The target was a bacterial DUF3793 family protein, possibly a single domain of it.

Target sequence: MSTCCLNELLIRYSAPTLAGIKTGNLFAVTKRLDKNLKKSIAQFNFQANQKNIRLIPIKCQANRTLLYIYRPKFLEQDFRCKTCKYFLGNLGYPVEKASACLREYISRLSKSHEFLHEIGFFLGYPAEDVIGFIKRGPKEAKCNATWLVYSDVTRAQHTAKTYKTCSKIYYTNWQKGRSIESLTVPI

Starting minibinder: SWLEDYDAAERDRKALQRQLRAVRESGDTSPAAQREIERLKNEIIEAEVRMGDALEEAQTGANQ

Backbone model:
């Protein structure tokens, strides 16, 4: 995959993280993690150095690669949440450091046939909503605001609208020629 | 293990980034300094690729 193709996917699927208003985003590329994709990822990370943002592959399949983009400082802040620490700690995660939890998640994902829904903690969704989904299932959700909501519907709908507006603005600016570098907000 | 490879590549990347920062902050704009900056940029990209290799190794081995 060329760097240009990856950049379009980043704009389409991770604008809130690029804008610095969300902890992380997740998206798939419809190819395996080949040398060209690895180089494109490396080039993004190089240009984003010092901006508090990282792009990594977390699931590698024969015809798709799942990419995770995130703000390390925001992830660390999110993982100070007592509800998050308690839930992940009971699952055996090394909750003293968010980075260690992320590496543990990747390791578990490599051994699993199914997707692990605790990814919601790494995307910046409210801990109560992530836990609600895991424990109660989708039928008990109060609404869908990009994620399944079990707690504060009004706040979730406002947040989802903000993310959607951000994504529209970002795609328009990218189509008008703004570079991914200029659209990646330093934190 | 893939984790050891990942951690080693990450340490290398961080060390190379410190070296690159030092050259940039030295104020040296000579052609030799510019060649060193370009060498360091290429080595940083290669270290990032090795981090990706380690993550792929962890996942592809499970799928084979």
């Amino acid at each position: 995959m060329s760097t240009c193709c990856l950049n379009e996917l980043l704009i389409r699927y991770s604008a809130p993280t690029l804008a610095g208003i969300k902890t992380g985003n997740l998206f798939a590329v419809t190819k395996r993690l080949d040398k060209n994709l690895k180089k494109s990822i490396a080039q993004f990370n190089f240009q984003a150095n010092q901006k508090n943002i990282r792009l990594i592959p977390i699931k590698c399949q024969a015809n798709r690669t799942l990419l995770y983009i995130y703000r390390p400082k925001f992830l660390e802040q999110d993982f100070r949440c007592k509800t998050c620490k308690y839930f992940l700690g009971n699952l055996g995660y090394p909750v003293e450091k968010a980075s260690a939890c992320l590496r543990e998640y990747i390791s578990r994902l490599s051994k699993s046939h199914e997707f692990l829904h605790e990814i919601g903690f790494f995307l910046g969704y409210p801990a109560e909503d992530v836990i609600g989904f895991i424990k109660r299932g989708p039928k008990e959700a109060k609404c869908n605001a990009t994620w399944l909501v079990y707690s504060d519907v009004t706040r979730a709908q406002h947040t989802a609208k903000t993310y959607k507006t951000c994504s529209k603005i970002y795609y328009t600016n990218w189509q008008k020629g703004r570079s991914i570098e200029s659209l990646t907000v330093p934190i | 293990s893939w984790l050891e490879d990942y951690d080693a590549a990450e340490r290398d990347r961080k060390a190379l980034q410190r070296q690159l920062r030092a050259v940039r902050e030295s104020g040296d704009t000579s052609p030799a300094a510019q060649r060193e900056i370009e060498r360091l940029k290429n080595e940083i990209i290669e270290a990032e690729v090795r981090m990706g290799d380690a993550l792929e190794e962890a996942q592809t081995g499970a799928n084979q």

All structures and changes in binding described here were computed by a model, not measured.

The first candidate made two swaps in the binder's first helix, Y6L and L20F. Y6 had rested against target R103, and L20 against target F46. Predicted binding was greatly improved, and this became the template. L6 only grazed R103, F20 kept the contact with F46, and binder E48 gained a hydrogen bond to target N49. A phenyl ring plausibly offered F46 a broader nonpolar surface, though the swaps could not be credited separately.

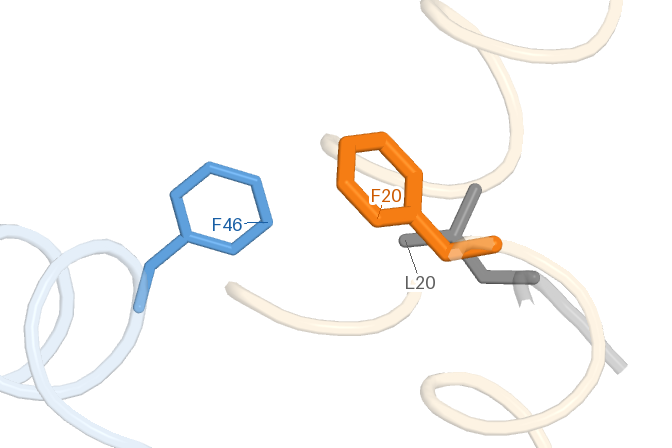
L20F beside target F46, with the old side chain in gray, the new one in orange and the target in blue. Here and below, any dashes link polar atoms that lie close in one sampled model; the discussion ignores those that don't recur across predictions.

R13M replaced an arginine that lay against target N49 and near the like charge of target R54. The candidate was a poorer predicted binder and was dropped. M13 only brushed R54 and left N49, and the E48–N49 hydrogen bond disappeared. Any relief from charge repulsion was apparently outweighed, perhaps by the losses around N49.

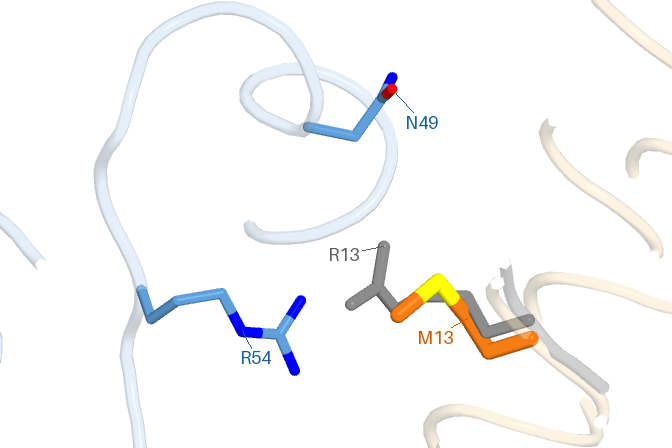
R13M with target N49 and R54.

In the binder's second helix, K41M changed a lysine that leaned on target F46. This swap was predicted to be very damaging, so the template stood. M41 still touched F46, and the contacts did not explain the loss. Lysine's positive charge may have mattered, since such a charge can interact favorably with an aromatic ring.

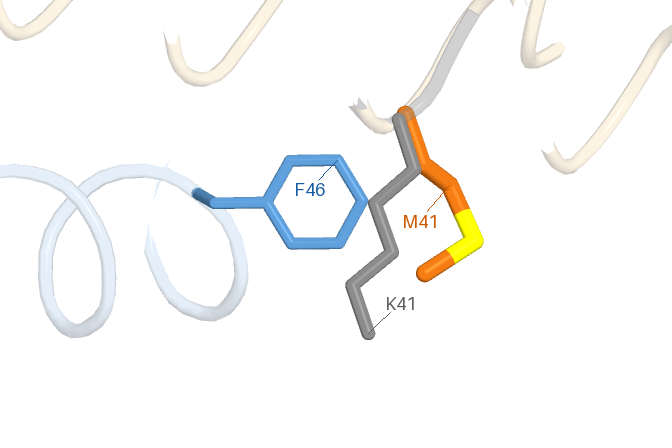
K41M next to target F46.

Q17R altered a first-helix glutamine in contact with target N49. The swap was expected to hurt considerably and was not kept. R17 still reached N49, but binder E48 lost its hydrogen bond to that residue. A longer, charged side chain may have disturbed this polar patch.

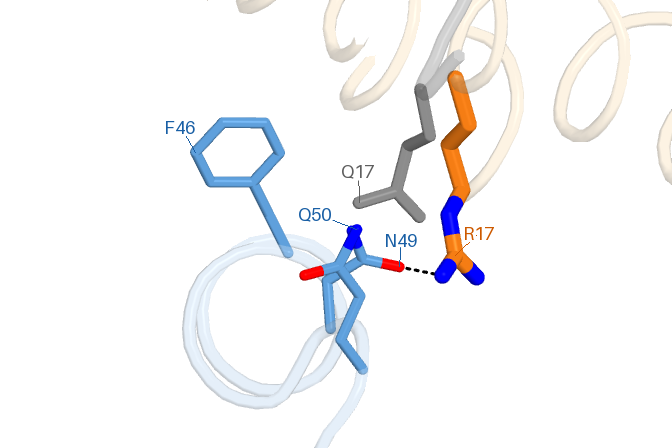
Q17R with target F46, N49 and Q50.

G52W put the largest side chain on the second helix, where glycine had made only faint contact with target L33. The result was a far better predicted binder and the new template. W52 settled against target K38, I41, I56 and P57, and binder Q59 gained a hydrogen bond to the backbone of target C60. The indole probably filled a largely nonpolar hollow between a target helix and strand. That seemed to outweigh the loss of the E48–N49 bond and of the contacts from binder L3 to R103 and binder I45 to F46.

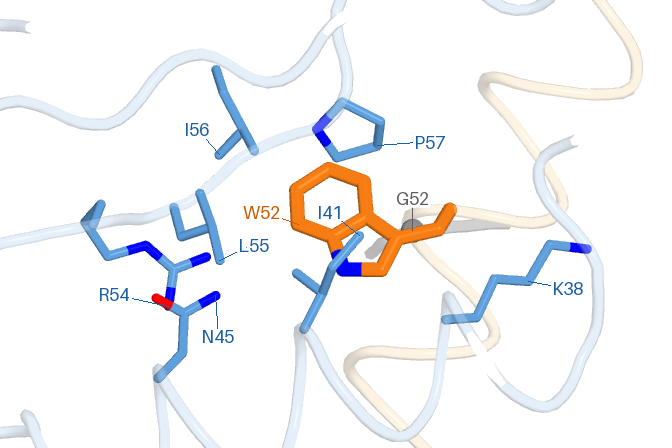
G52W among target K38, I41, I56, P57 and their neighbors.

Near the end of the second helix came Q59L. The glutamine had hydrogen-bonded to the backbone of target I58 and C60 and touched K59 and S110. Predicted binding was sharply reduced, and Q59 stayed. Leucine touched the same residues but could form no side-chain hydrogen bonds, suggesting that this strand needed a polar partner as well as a close fit.

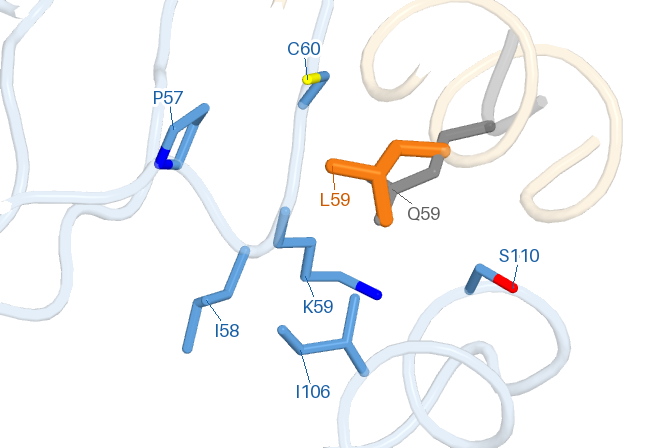
Q59L with target I58, K59, C60 and S110.

The next candidate combined D7L in the first helix with M51R in the second. D7 had formed a salt bridge with target R103, while M51 had just skimmed target R54. The pair was predicted to be strongly damaging and was discarded. L7 had no lasting contact with the target, and R51 placed a positive charge near R54. The lost attraction, the new repulsion or both could have been responsible.

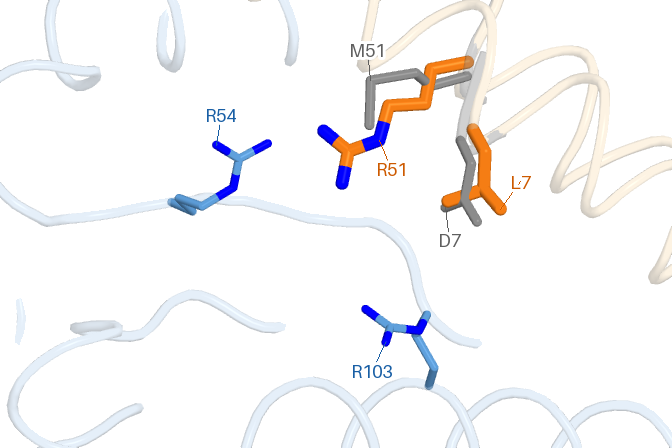
M51R and D7L with target R54 and R103.

L6D and K41S were tried together, replacing a leucine that grazed target R103 and the lysine on target F46. This candidate was a much poorer predicted binder, leaving the template unchanged. S41 still touched F46, but D6 found no stable partner, and the neighboring D7 lost its salt bridge to R103. That loss may have contributed, as may the removal of K41, which had already proved sensitive.

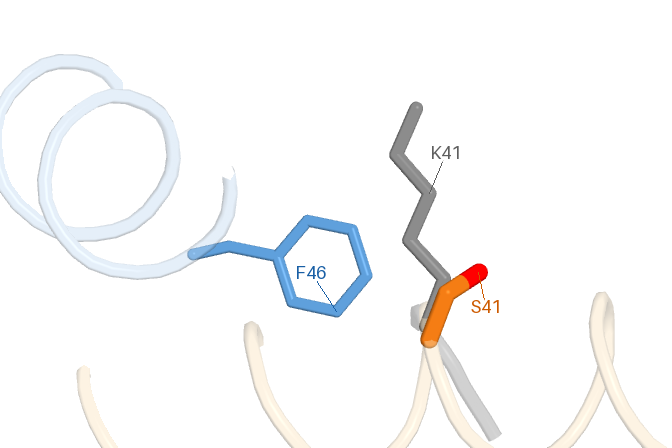
K41S beside target F46.

T60W enlarged a second-helix threonine that had no consistent contact with the target. Predicted binding was reduced, so T60 was retained. W60 did reach target Q61 and A62, and the contacts gave no clear reason for the decline. Possibly the ring remained too exposed at this edge to repay its bulk.

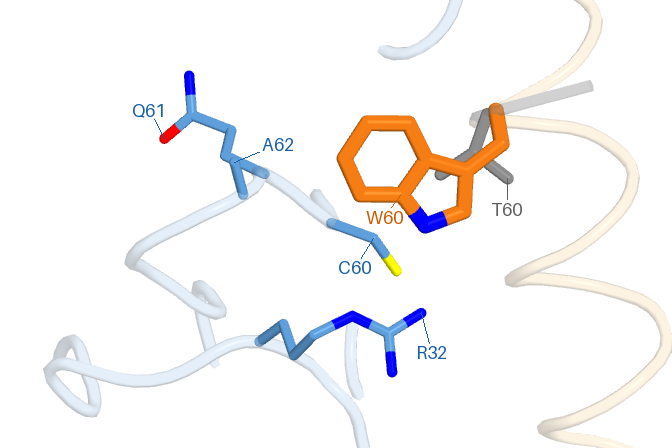
T60W with target R32, C60, Q61 and A62.

F20I exchanged the binder's ring against target F46 for a branched aliphatic side chain. The swap was expected to hurt and was set aside. I20 still met F46, which suggested that the size or flat shape of phenylalanine mattered beyond nonpolar contact alone.

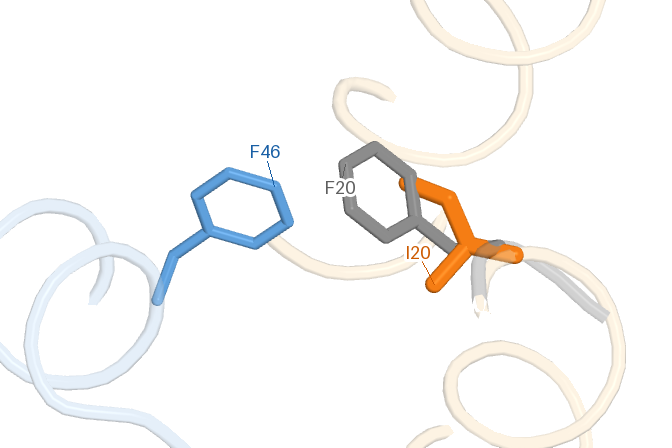
F20I beside target F46.

E48N changed a well-connected glutamate in the second helix. E48 had lain against target A42 and N45, hydrogen-bonded to N45 and formed a salt bridge with R54. Predicted binding was severely reduced, and the candidate was dropped. The model could not place this binder with confidence, so its contacts were unknown. Shorter and uncharged, asparagine probably could not serve both N45 and R54.

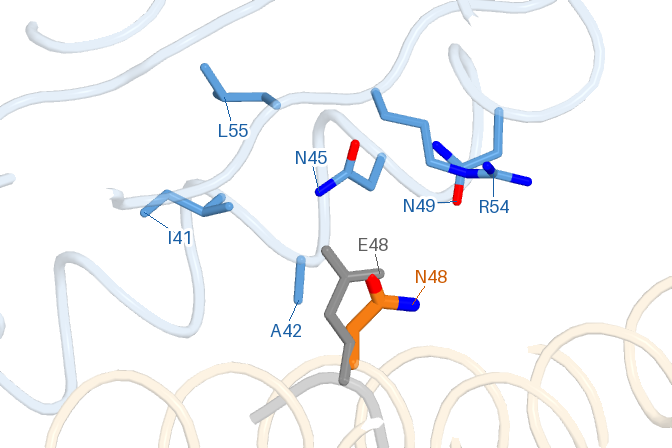
E48N with target A42, N45, R54 and nearby residues.

Another candidate made two charge-preserving swaps, R13K and E48D. R13 had sat near target R54, and E48 had linked target A42, N45 and R54. Together they were expected to hurt greatly, and neither was kept. D48 held the A42 contact and the N45 hydrogen bond but lost the salt bridge. K13 only grazed N45, and binder Q17 parted from target N49. Aspartate's shorter reach was a plausible cause, though R13K may have shared the blame.

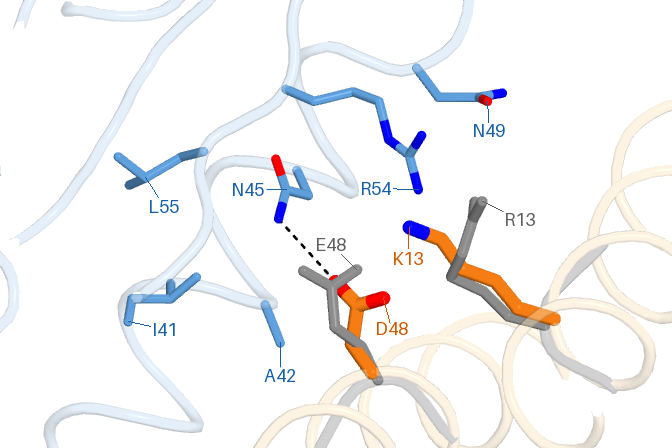
E48D and R13K with target A42, N45, N49 and R54.

L6Y restored the starting tyrosine where leucine brushed target R103, and F20M accompanied it, replacing the ring on target F46. This was a poorer predicted binder, and the template held. Y6 made no persistent contact, while M20 still touched F46. The result fitted a preference for phenylalanine at position 20 without isolating it.

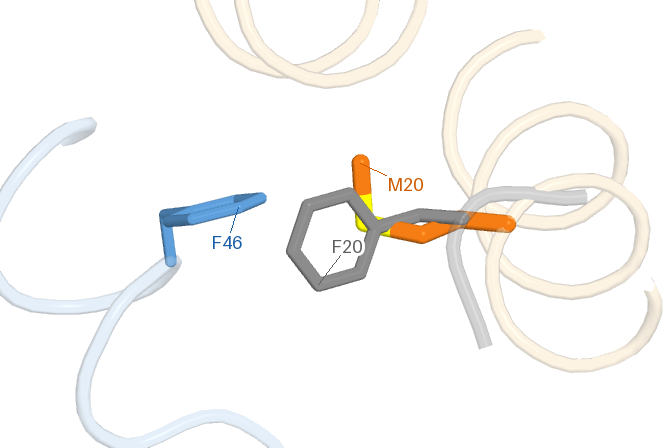
F20M beside target F46.

At the start of the first helix, W2S removed a tryptophan that rested on target S107. The swap was predicted to be advantageous and joined the template. S2 had no regular contact, but binder L3 took over at S107. Binder L55 also reached target C60, and binder E56 formed a salt bridge with target R32. Removing the bulky ring may have let the helices seat more comfortably.

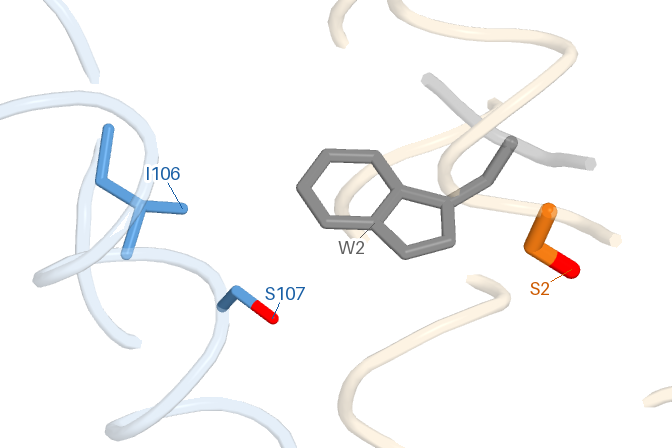
W2S near target I106 and S107.

I44L was then paired with E48D in the second helix. I44 had touched target F46, while E48 had engaged target A42, N45 and R54. Predicted binding was greatly reduced, and both swaps were rejected. L44 still met F46, and this time D48 kept both the hydrogen bond and the salt bridge. However, binder L3, V49 and L55 lost contact with target S107, K38 and C60, respectively. The shorter acid might have pulled the binder out of position to reach its partners, but I44L could also have contributed.

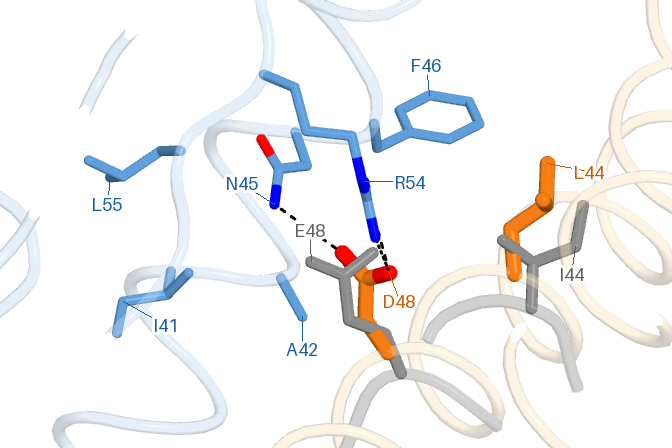
E48D and I44L with target A42, N45, F46 and R54.

The best design carried W2S, Y6L, L20F and G52W. It was a far better predicted binder than the start, with a confidently modelled interface.

Final sequence: SSLEDLDAAERDRKALQRQFRAVRESGDTSPAAQREIERLKNEIIEAEVRMWDALEEAQTGANQ

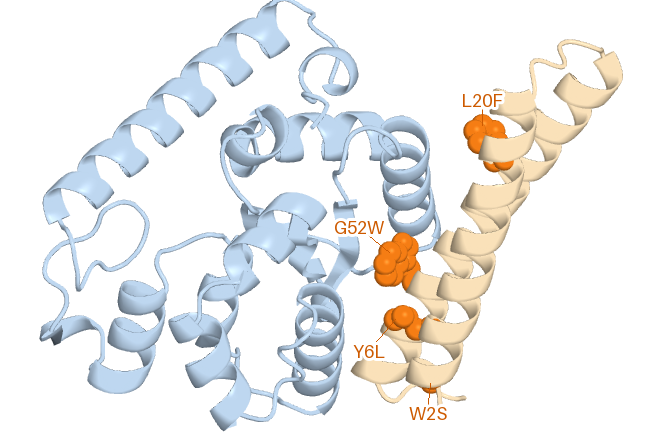
The final complex, with the target in pale blue, the binder in pale orange and the side chains that differ from the start as orange spheres.

The predictions favored a binder with tryptophan at position 52, against target K38, I41, I56 and P57, and with F20, K41 and I44 around target F46. They favored a full-length glutamate at 48 for target N45 and R54, and a hydrogen-bonding glutamine at 59 for the backbone of target I58 and C60. Binder R13 and Q17, near target R54 and N49, fared better than their replacements. Acidic binder residues met the target's positive charges, D7 at R103, D53 at K38, and E56 at R32 and K38, although none of these was tested alone.

The predictions argued against shortening E48, replacing K41 or making Q59 nonpolar and, less certainly, against losing the D7 salt bridge or adding positive charge at 51. They also disfavored tryptophan at the peripheral positions 2 and 60, so bulk appeared most useful where the target offered a nonpolar surface to receive it.